Design review of a minibinder against a DUF159 family protein

The target is a DUF159 family protein from Pseudomonadota, and the sequence may cover just one domain of it.

Target sequence: MDSRSDGELLRRTTYWRNGLTKKRPRHNRQAETLGNRFYENVDRNGKNVVLQFDPTPPQPMLVARLWARTTIPDEPDLWSFAAITDEPPPEVAAAGHNRCIVPIKPENVDAWLNPDPSSLAEQYAILDDRVRPYYEHRMAA

Starting binder sequence: QPRRNHITIIVVYDEDVTDEDIRRHMEHITRGYEKYNVILTFTIYRKGEPKPRVFVAVDGKIREVPV

Co-folded model of the target and the binder:
Amino acid sequence: MDSRSDGELLRRTTYWRNGLTKKRPRHNRQAETLGNRFYENVDRNGKNVVLQFDPTPPQPMLVARLWARTTIPDEPDLWSFAAITDEPPPEVAAAGHNRCIVPIKPENVDAWLNPDPSSLAEQYAILDDRVRPYYEHRMAA
Amino acid sequence: QPRRNHITIIVVYDEDVTDEDIRRHMEHITRGYEKYNVILTFTIYRKGEPKPRVFVAVDGKIREVPV
Repeated sequence: MDSRSDGELLRRTTYWRNGLTKKRPRHNRQAETLGNRFYENVDRNGKNVVLQFDPTPPQPMLVARLWARTTIPDEPDLWSFAAITDEPPPEVAAAGHNRCIVPIKPENVDAWLNPDPSSLAEQYAILDDRVRPYYEHRMAA
Repeated sequence: QPRRNHITIIVVYDEDVTDEDIRRHMEHITRGYEKYNVILTFTIYRKGEPKPRVFVAVDGKIREVPV
């Protein structure tokens, strides 16, 4: 069973094992997205809907992500690009989603994108030292 | 003129990642954003190179832009 997909199946512990370890098929590779909002799928009355979450106050967010290349025998390499997620703040949970993106503080971006391969603790510290805006949501257009 | 949300994707690749690998990865990422009707900008760094490369994805087409 493949327990990995973008978002839902990536747990904090799981992303460290799949993304931050120095193994050949899943090399530790940090990335980020810069944007003013994020999108999540939620269940509303039995239907999947896309919500747009906007930070308050409005601000660009540097969202922590991992990329990976996975070697598959006799097939082209599988490339992935996943958001690192954590427990949602109350307003995101109330909107119906049980995970939330991790916005990196601007002063930590260099350290996040250029990790010391000998110290995973520093990478966890960067994720813990996140920007924590309040999020408002609406249906995505 | 329609107003689309704009997302910038910043990736630092190892020096042994080829241009073909990067293109395929950008295509994969672009497909993952297809349903959100966004414009993607990729800022691509590769270790051992002094300057980043910048690409823009609009409607599934990826084009390099001068930096």

All structures and effects on binding described here are computed, and none has been tested by experiment.

The first trial mutates binder T8→V, and the predicted effect is neutral. The starting design has no reliable placement on the target. With valine in this first-strand position, the model shows a main-chain hydrogen bond to target L34 and side-chain contact with the same leucine. These contacts bring no overall gain, so the starting sequence remains the working design.

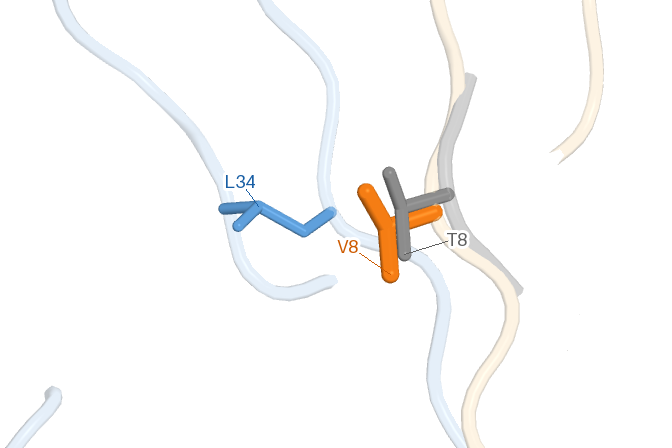
Binder T8→V near target L34, with the old side chain in gray, the new one in orange and target residues in blue. Throughout, dashed lines are the polar contacts of just the one model drawn; some don't hold up in repeat predictions, and the text doesn't count them.

Trial 2 makes K35→A in a binder loop, with no appreciable predicted effect. The mutation removes a long, positively charged side chain, but neither version settles convincingly on the target, so there are no contacts to compare. K35 stays.

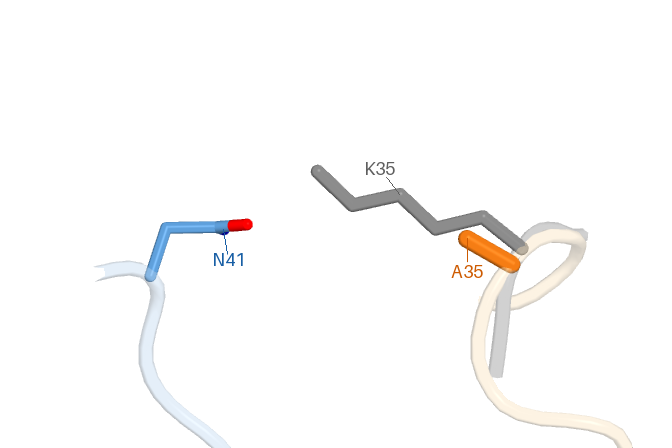
Binder K35→A, shown with target N41.

In trial 3, H25→K in the binder's first helix has a negative predicted effect. Lysine replaces a compact ring with a flexible, charged chain. Placement is uncertain both before and after, which leaves the decline unexplained, and the histidine is kept.

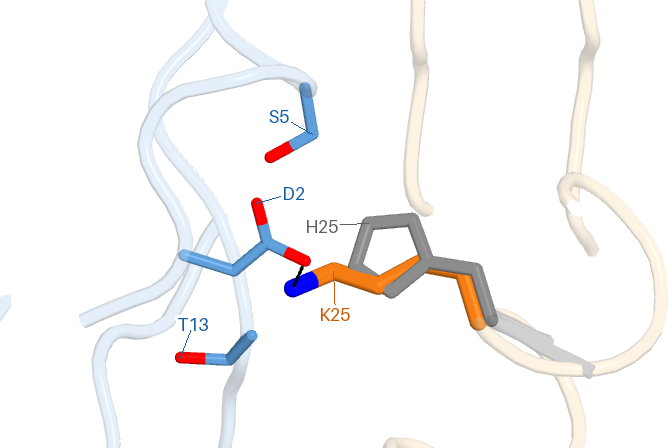
Binder H25→K with target D2, S5 and T13, the old binder overlaid on the new pose.

Trial 4 introduces Y36→P in a binder loop, and the predicted effect is neutral. Proline restricts the backbone and gives up the aromatic ring, but the binder still has no well-defined position. The mutation is not kept.

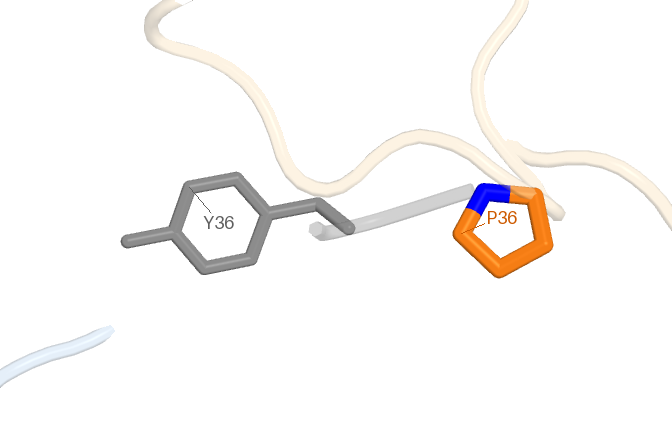
Binder Y36→P, the old binder overlaid on the new pose, with no target residue near enough to draw.

Trial 5 combines V11→I in the binder's first strand with D14→A in the following loop, and the prediction is essentially unchanged. One mutation adds hydrophobic bulk and the other removes a negative charge. With the complex unresolved in both cases, little can be learned about either, and both are set aside.

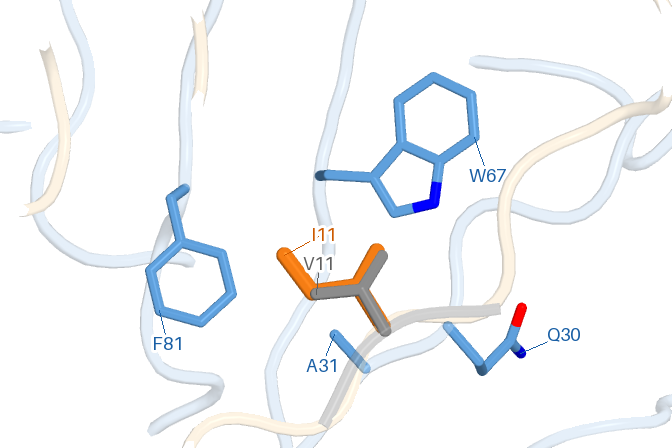
Binder V11→I with target Q30, A31, W67 and F81.

For I10→P in trial 6, the predicted effect is negative. Neither model gives dependable contacts. Proline lacks the amide hydrogen used in strand pairing and fits poorly within a β-strand, so it may disturb the binder's first strand. I10 is retained.

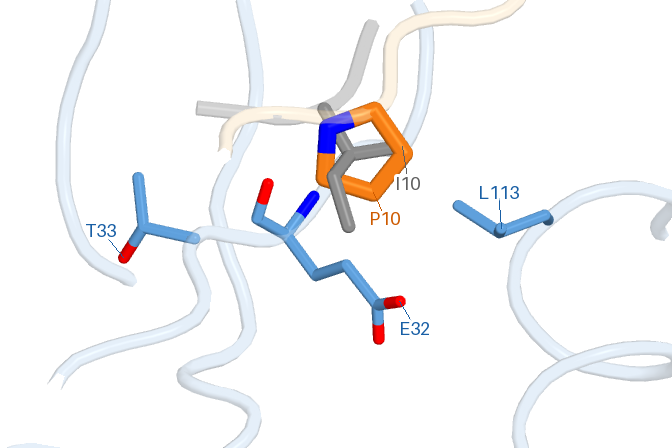
Binder I10→P with target E32, T33 and L113.

Trial 7 makes N5→D in the binder's first strand, and the predicted effect is large and positive. Where the asparagine version had no trustworthy pose, the aspartate version docks with D5 against target R37, forming a salt bridge to it and a hydrogen bond to target Y39. The two side chains are almost the same shape, so the negative charge is the likely cause: a carboxylate can pair with arginine while accepting a hydrogen bond from tyrosine. This becomes the working design.

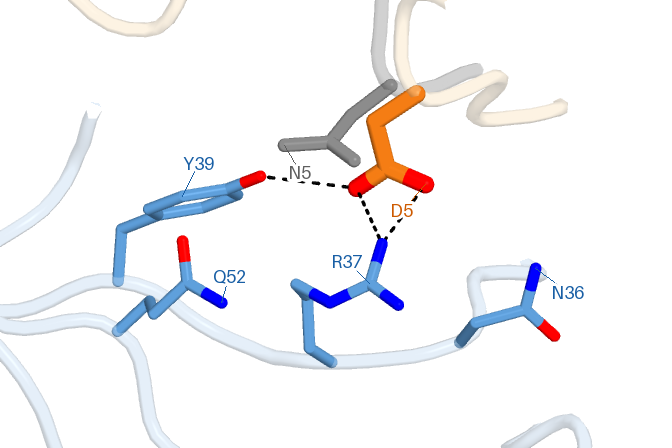
Binder N5→D with target N36, R37, Y39 and Q52.

Trial 8 shortens I9→V on the same binder strand, with a positive predicted effect. Both residues rest against target T33 and F81, so a change of partners does not account for the gain. Valine keeps the β-branching that suits a strand, and its smaller size may let it sit more comfortably against this patch. V9 joins D5 in the working design.

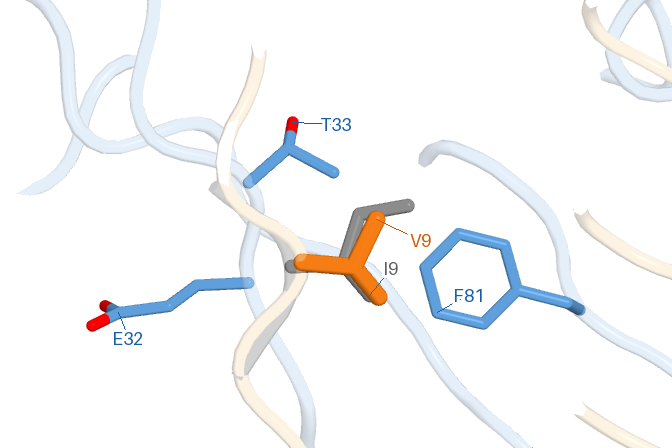
Binder I9→V with target E32, T33 and F81.

In trial 9, I29→L in the binder's first helix has a strongly negative predicted effect. Leucine meets target F81 just as isoleucine does, and the contacts offer no clear explanation. The two have the same volume but branch at different carbons, so exact shape may matter here, either against F81 or within the binder's own core. I29 stays.

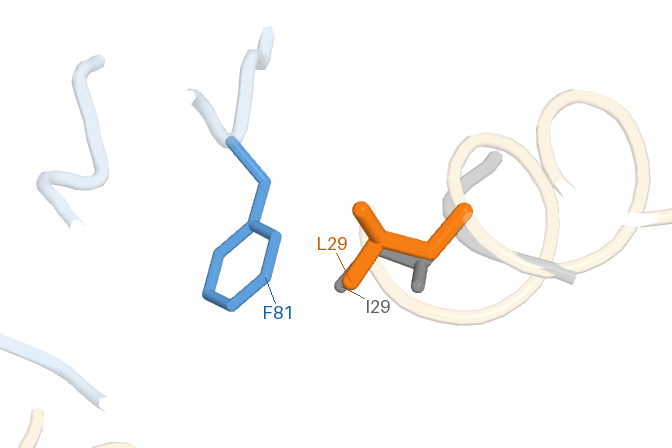
Binder I29→L beside target F81.

Trial 10 lengthens binder D5→E, and the predicted effect is negative. Glutamate preserves the contact and salt bridge with target R37 and the hydrogen bond to target Y39, but binder V38, in the second strand, loses its contact with Y39. The extra methylene may satisfy the same polar partners at the cost of a poorer fit nearby. Charge alone appears insufficient, and aspartate is kept.

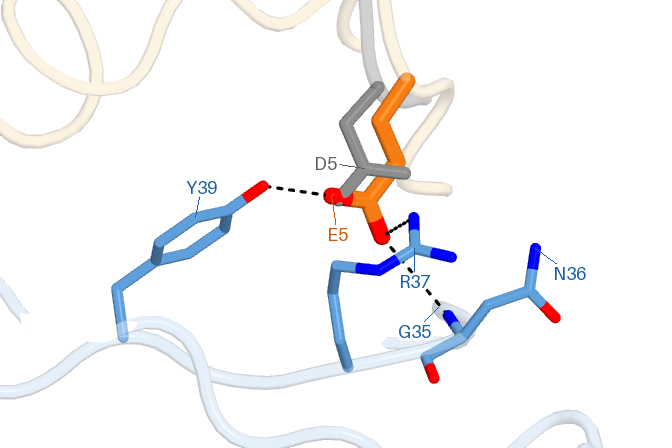
Binder D5→E with target G35, N36, R37 and Y39.

The predicted effect of I7→V in trial 11 is negligible. This residue in the binder's first strand lies against target T33 in both versions, which suggests that the extra methyl group of isoleucine contributes little. The working design keeps I7.

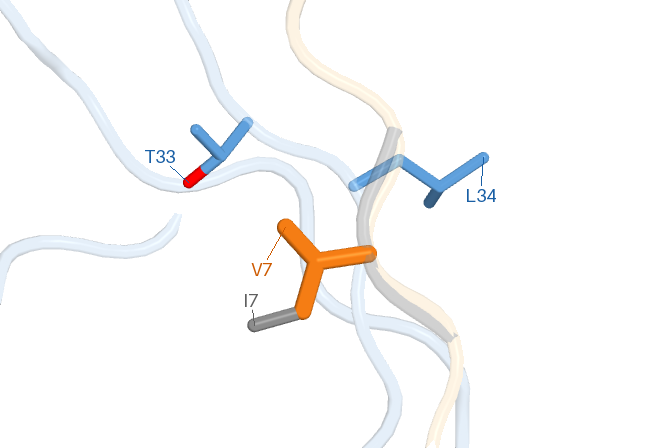
Binder I7→V with target T33 and L34.

Trial 12 pairs D5→V with Y33→F in the binder's first helix, and the predicted effect is large and negative. Beforehand, D5 engages target R37 and Y39, while binder Y33 touches target D6 and hydrogen bonds to target R65. Afterward, the binder can no longer be placed reliably. Valine has no carboxylate and phenylalanine no hydroxyl, so polar groups disappear at both sites. Losing the charge fits the earlier results at position 5, but this trial cannot apportion the damage. Neither mutation is kept.

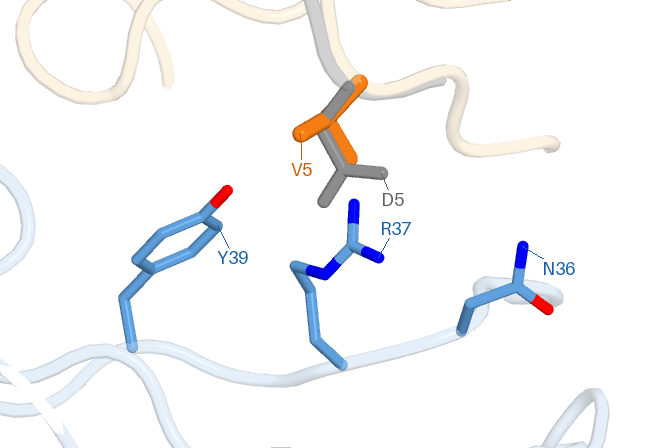
Binder D5→V with target N36, R37 and Y39.

Trial 13 combines H6→P in the binder's first strand with K47→D in a loop, for a positive predicted effect. Position 6 only grazes target L34 and G35, whether it is histidine or proline. K47 has no consistent target partner, whereas D47 forms a salt bridge with target R29. Binder V12 also gains contact with R29, and binder D14 gains a hydrogen bond to target H27. Reversing the charge near an arginine is a plausible source of the gain, although proline could help by stiffening the backbone, and neither is tested alone. Both enter the working design.

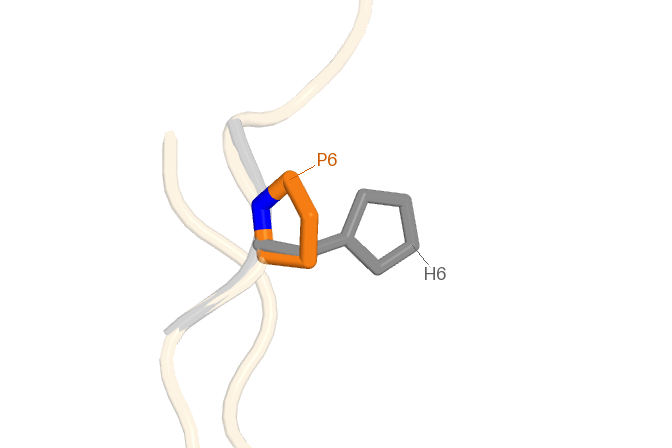
Binder H6→P, with no target residue near enough to draw.

Trial 14 places V11→E in the binder's first strand, and its predicted effect is negative. Valine contacts target W67, and the longer glutamate reaches both W67 and F81. However, binder D14 loses contact with W67, and binder H28 loses its hydrogen bond to the backbone of target W79. A carboxylate among aromatic rings probably sheds water without finding a compensating charge, so the wider reach is no advantage. V11 is retained.

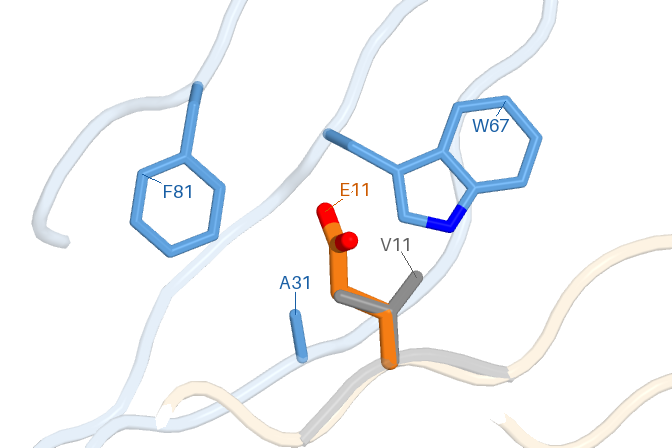
Binder V11→E with target A31, W67 and F81.

In trial 15, Y13→T in the binder's first strand and K35→T in a loop together have a strongly negative predicted effect. Y13 lies against target W67 and W79, and binder K35 just brushes target N41, but neither threonine keeps a stable contact. The binder shifts, losing the contact of its D14 with W67 and the hydrogen bond from its Y33 to target R65. Removal of the large ring from the tryptophans seems the likelier cause, though the two mutations are not separated. Both are dropped.

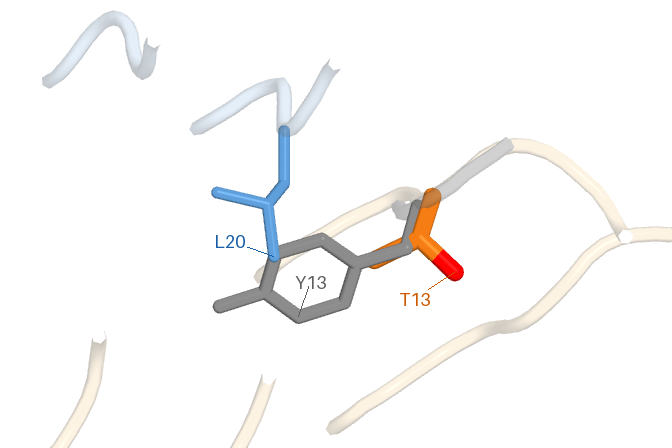
Binder Y13→T with target L20, the old binder overlaid on the new pose.

Trial 16 makes H25→Y and I29→F in the binder's first helix, and the predicted effect is large and negative. In the working design, H25 sits against target W67 and W79 and hydrogen bonds to the backbone of target S80, while I29 meets target F81. With both mutations, the model no longer finds a convincing pose. Two larger side chains on neighboring helical turns may crowd this surface, and tyrosine cannot reproduce histidine's hydrogen-bond geometry. Either could be responsible, and neither is carried forward.

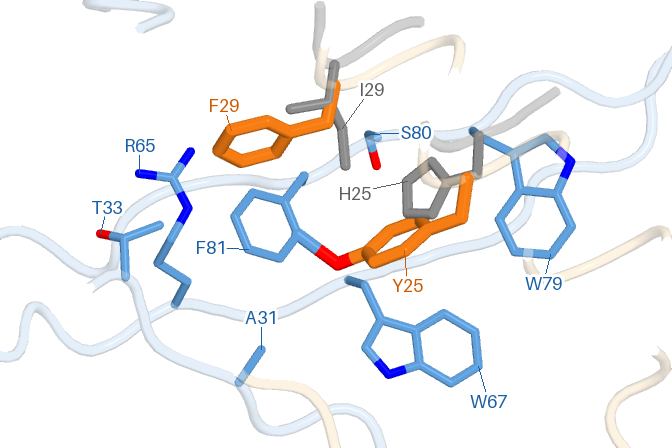
Binder H25→Y and I29→F with target A31, T33, R65, W67, W79, S80 and F81.

Trial 17 repeats binder I7→V, now with P6 and D47 present, and the predicted effect is again neutral. Contact with target T33 persists. Elsewhere, binder Y36 loses its hydrogen bond to target N41 at no evident overall cost. The working design is unchanged.

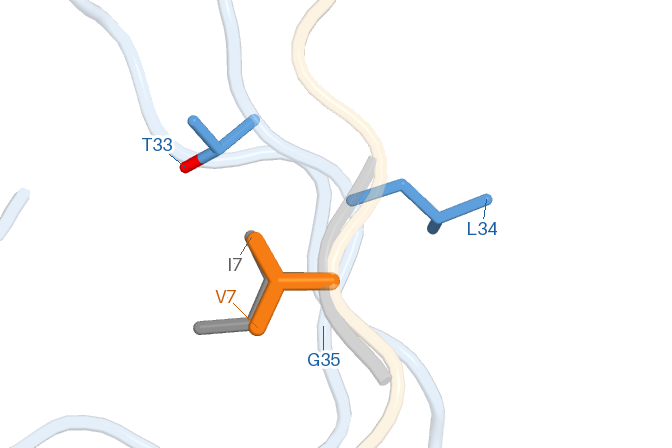
Binder I7→V with target T33, L34 and G35.

Trial 18 trims T8→S in the binder's first strand, leaving the prediction about level. Both residues make a main-chain hydrogen bond with target L34, an interaction that does not require threonine's methyl group. A new salt bridge between binder D16 and target R69 brings no net gain, and T8 stays.

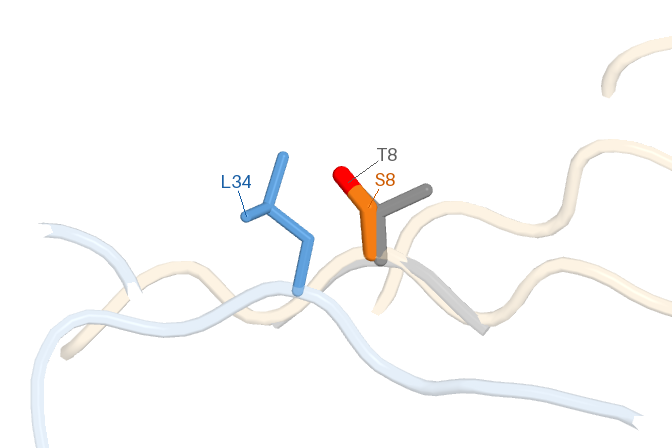
Binder T8→S beside target L34.

The best design overall is the one from trial 13, carrying N5→D, H6→P, I9→V and K47→D. Its predicted binding is far better than that of the start, and its interface is modeled with confidence.

Final binder sequence: QPRRDPITVIVVYDEDVTDEDIRRHMEHITRGYEKYNVILTFTIYRDGEPKPRVFVAVDGKIREVPV

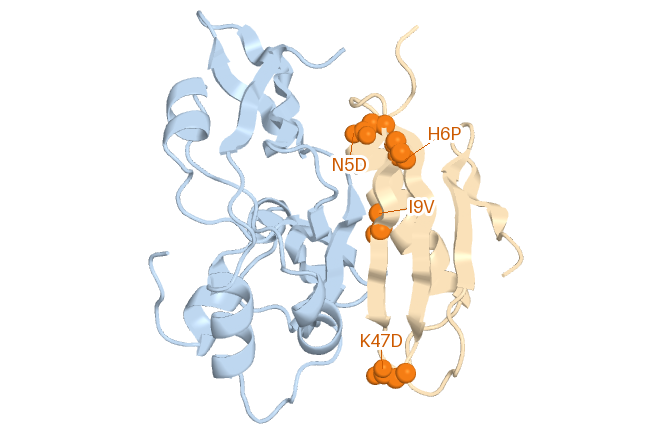
The final complex, with the target in pale blue, the binder in pale orange and side chains that differ from the start as orange spheres.

For this target, the predictions favor a binder strand that pairs with the target's own, through main-chain hydrogen bonds from binder T8 to target L34 and from binder I10 to target E32. Side-chain choice seems forgiving at binder position 8, which accepts serine, and at position 7, which accepts valine. Position 9, against target T33 and F81, favors valine over isoleucine. Proline is best avoided at position 10, although it is accommodated at position 6.

The models also favor acidic residues facing the target's arginines. The clearest preference is for aspartate at binder position 5, meeting target R37 and Y39, where neutral asparagine and longer glutamate both do worse. Binder D14 and D47 pair with target R29, and binder D21 with target R69, though their individual contributions are not established.

The aromatic surface of target W67, W79 and F81 appears to call for closely fitted, uncharged partners: small hydrophobic V11, aromatic Y13, V17 against W79, and H25 and I29 from the binder's helix. Around it, binder H28 hydrogen bonds to the backbone of W79 and binder Y33 to target R65, while binder Y36 and V38 cover target Y39. The predictions argue against glutamate at position 11, lysine at 25 and even the conservative leucine at 29. On the less specific evidence of paired mutations, they also discourage shrinking Y13, enlarging positions 25 and 29 together, or stripping the polar groups from D5 and Y33.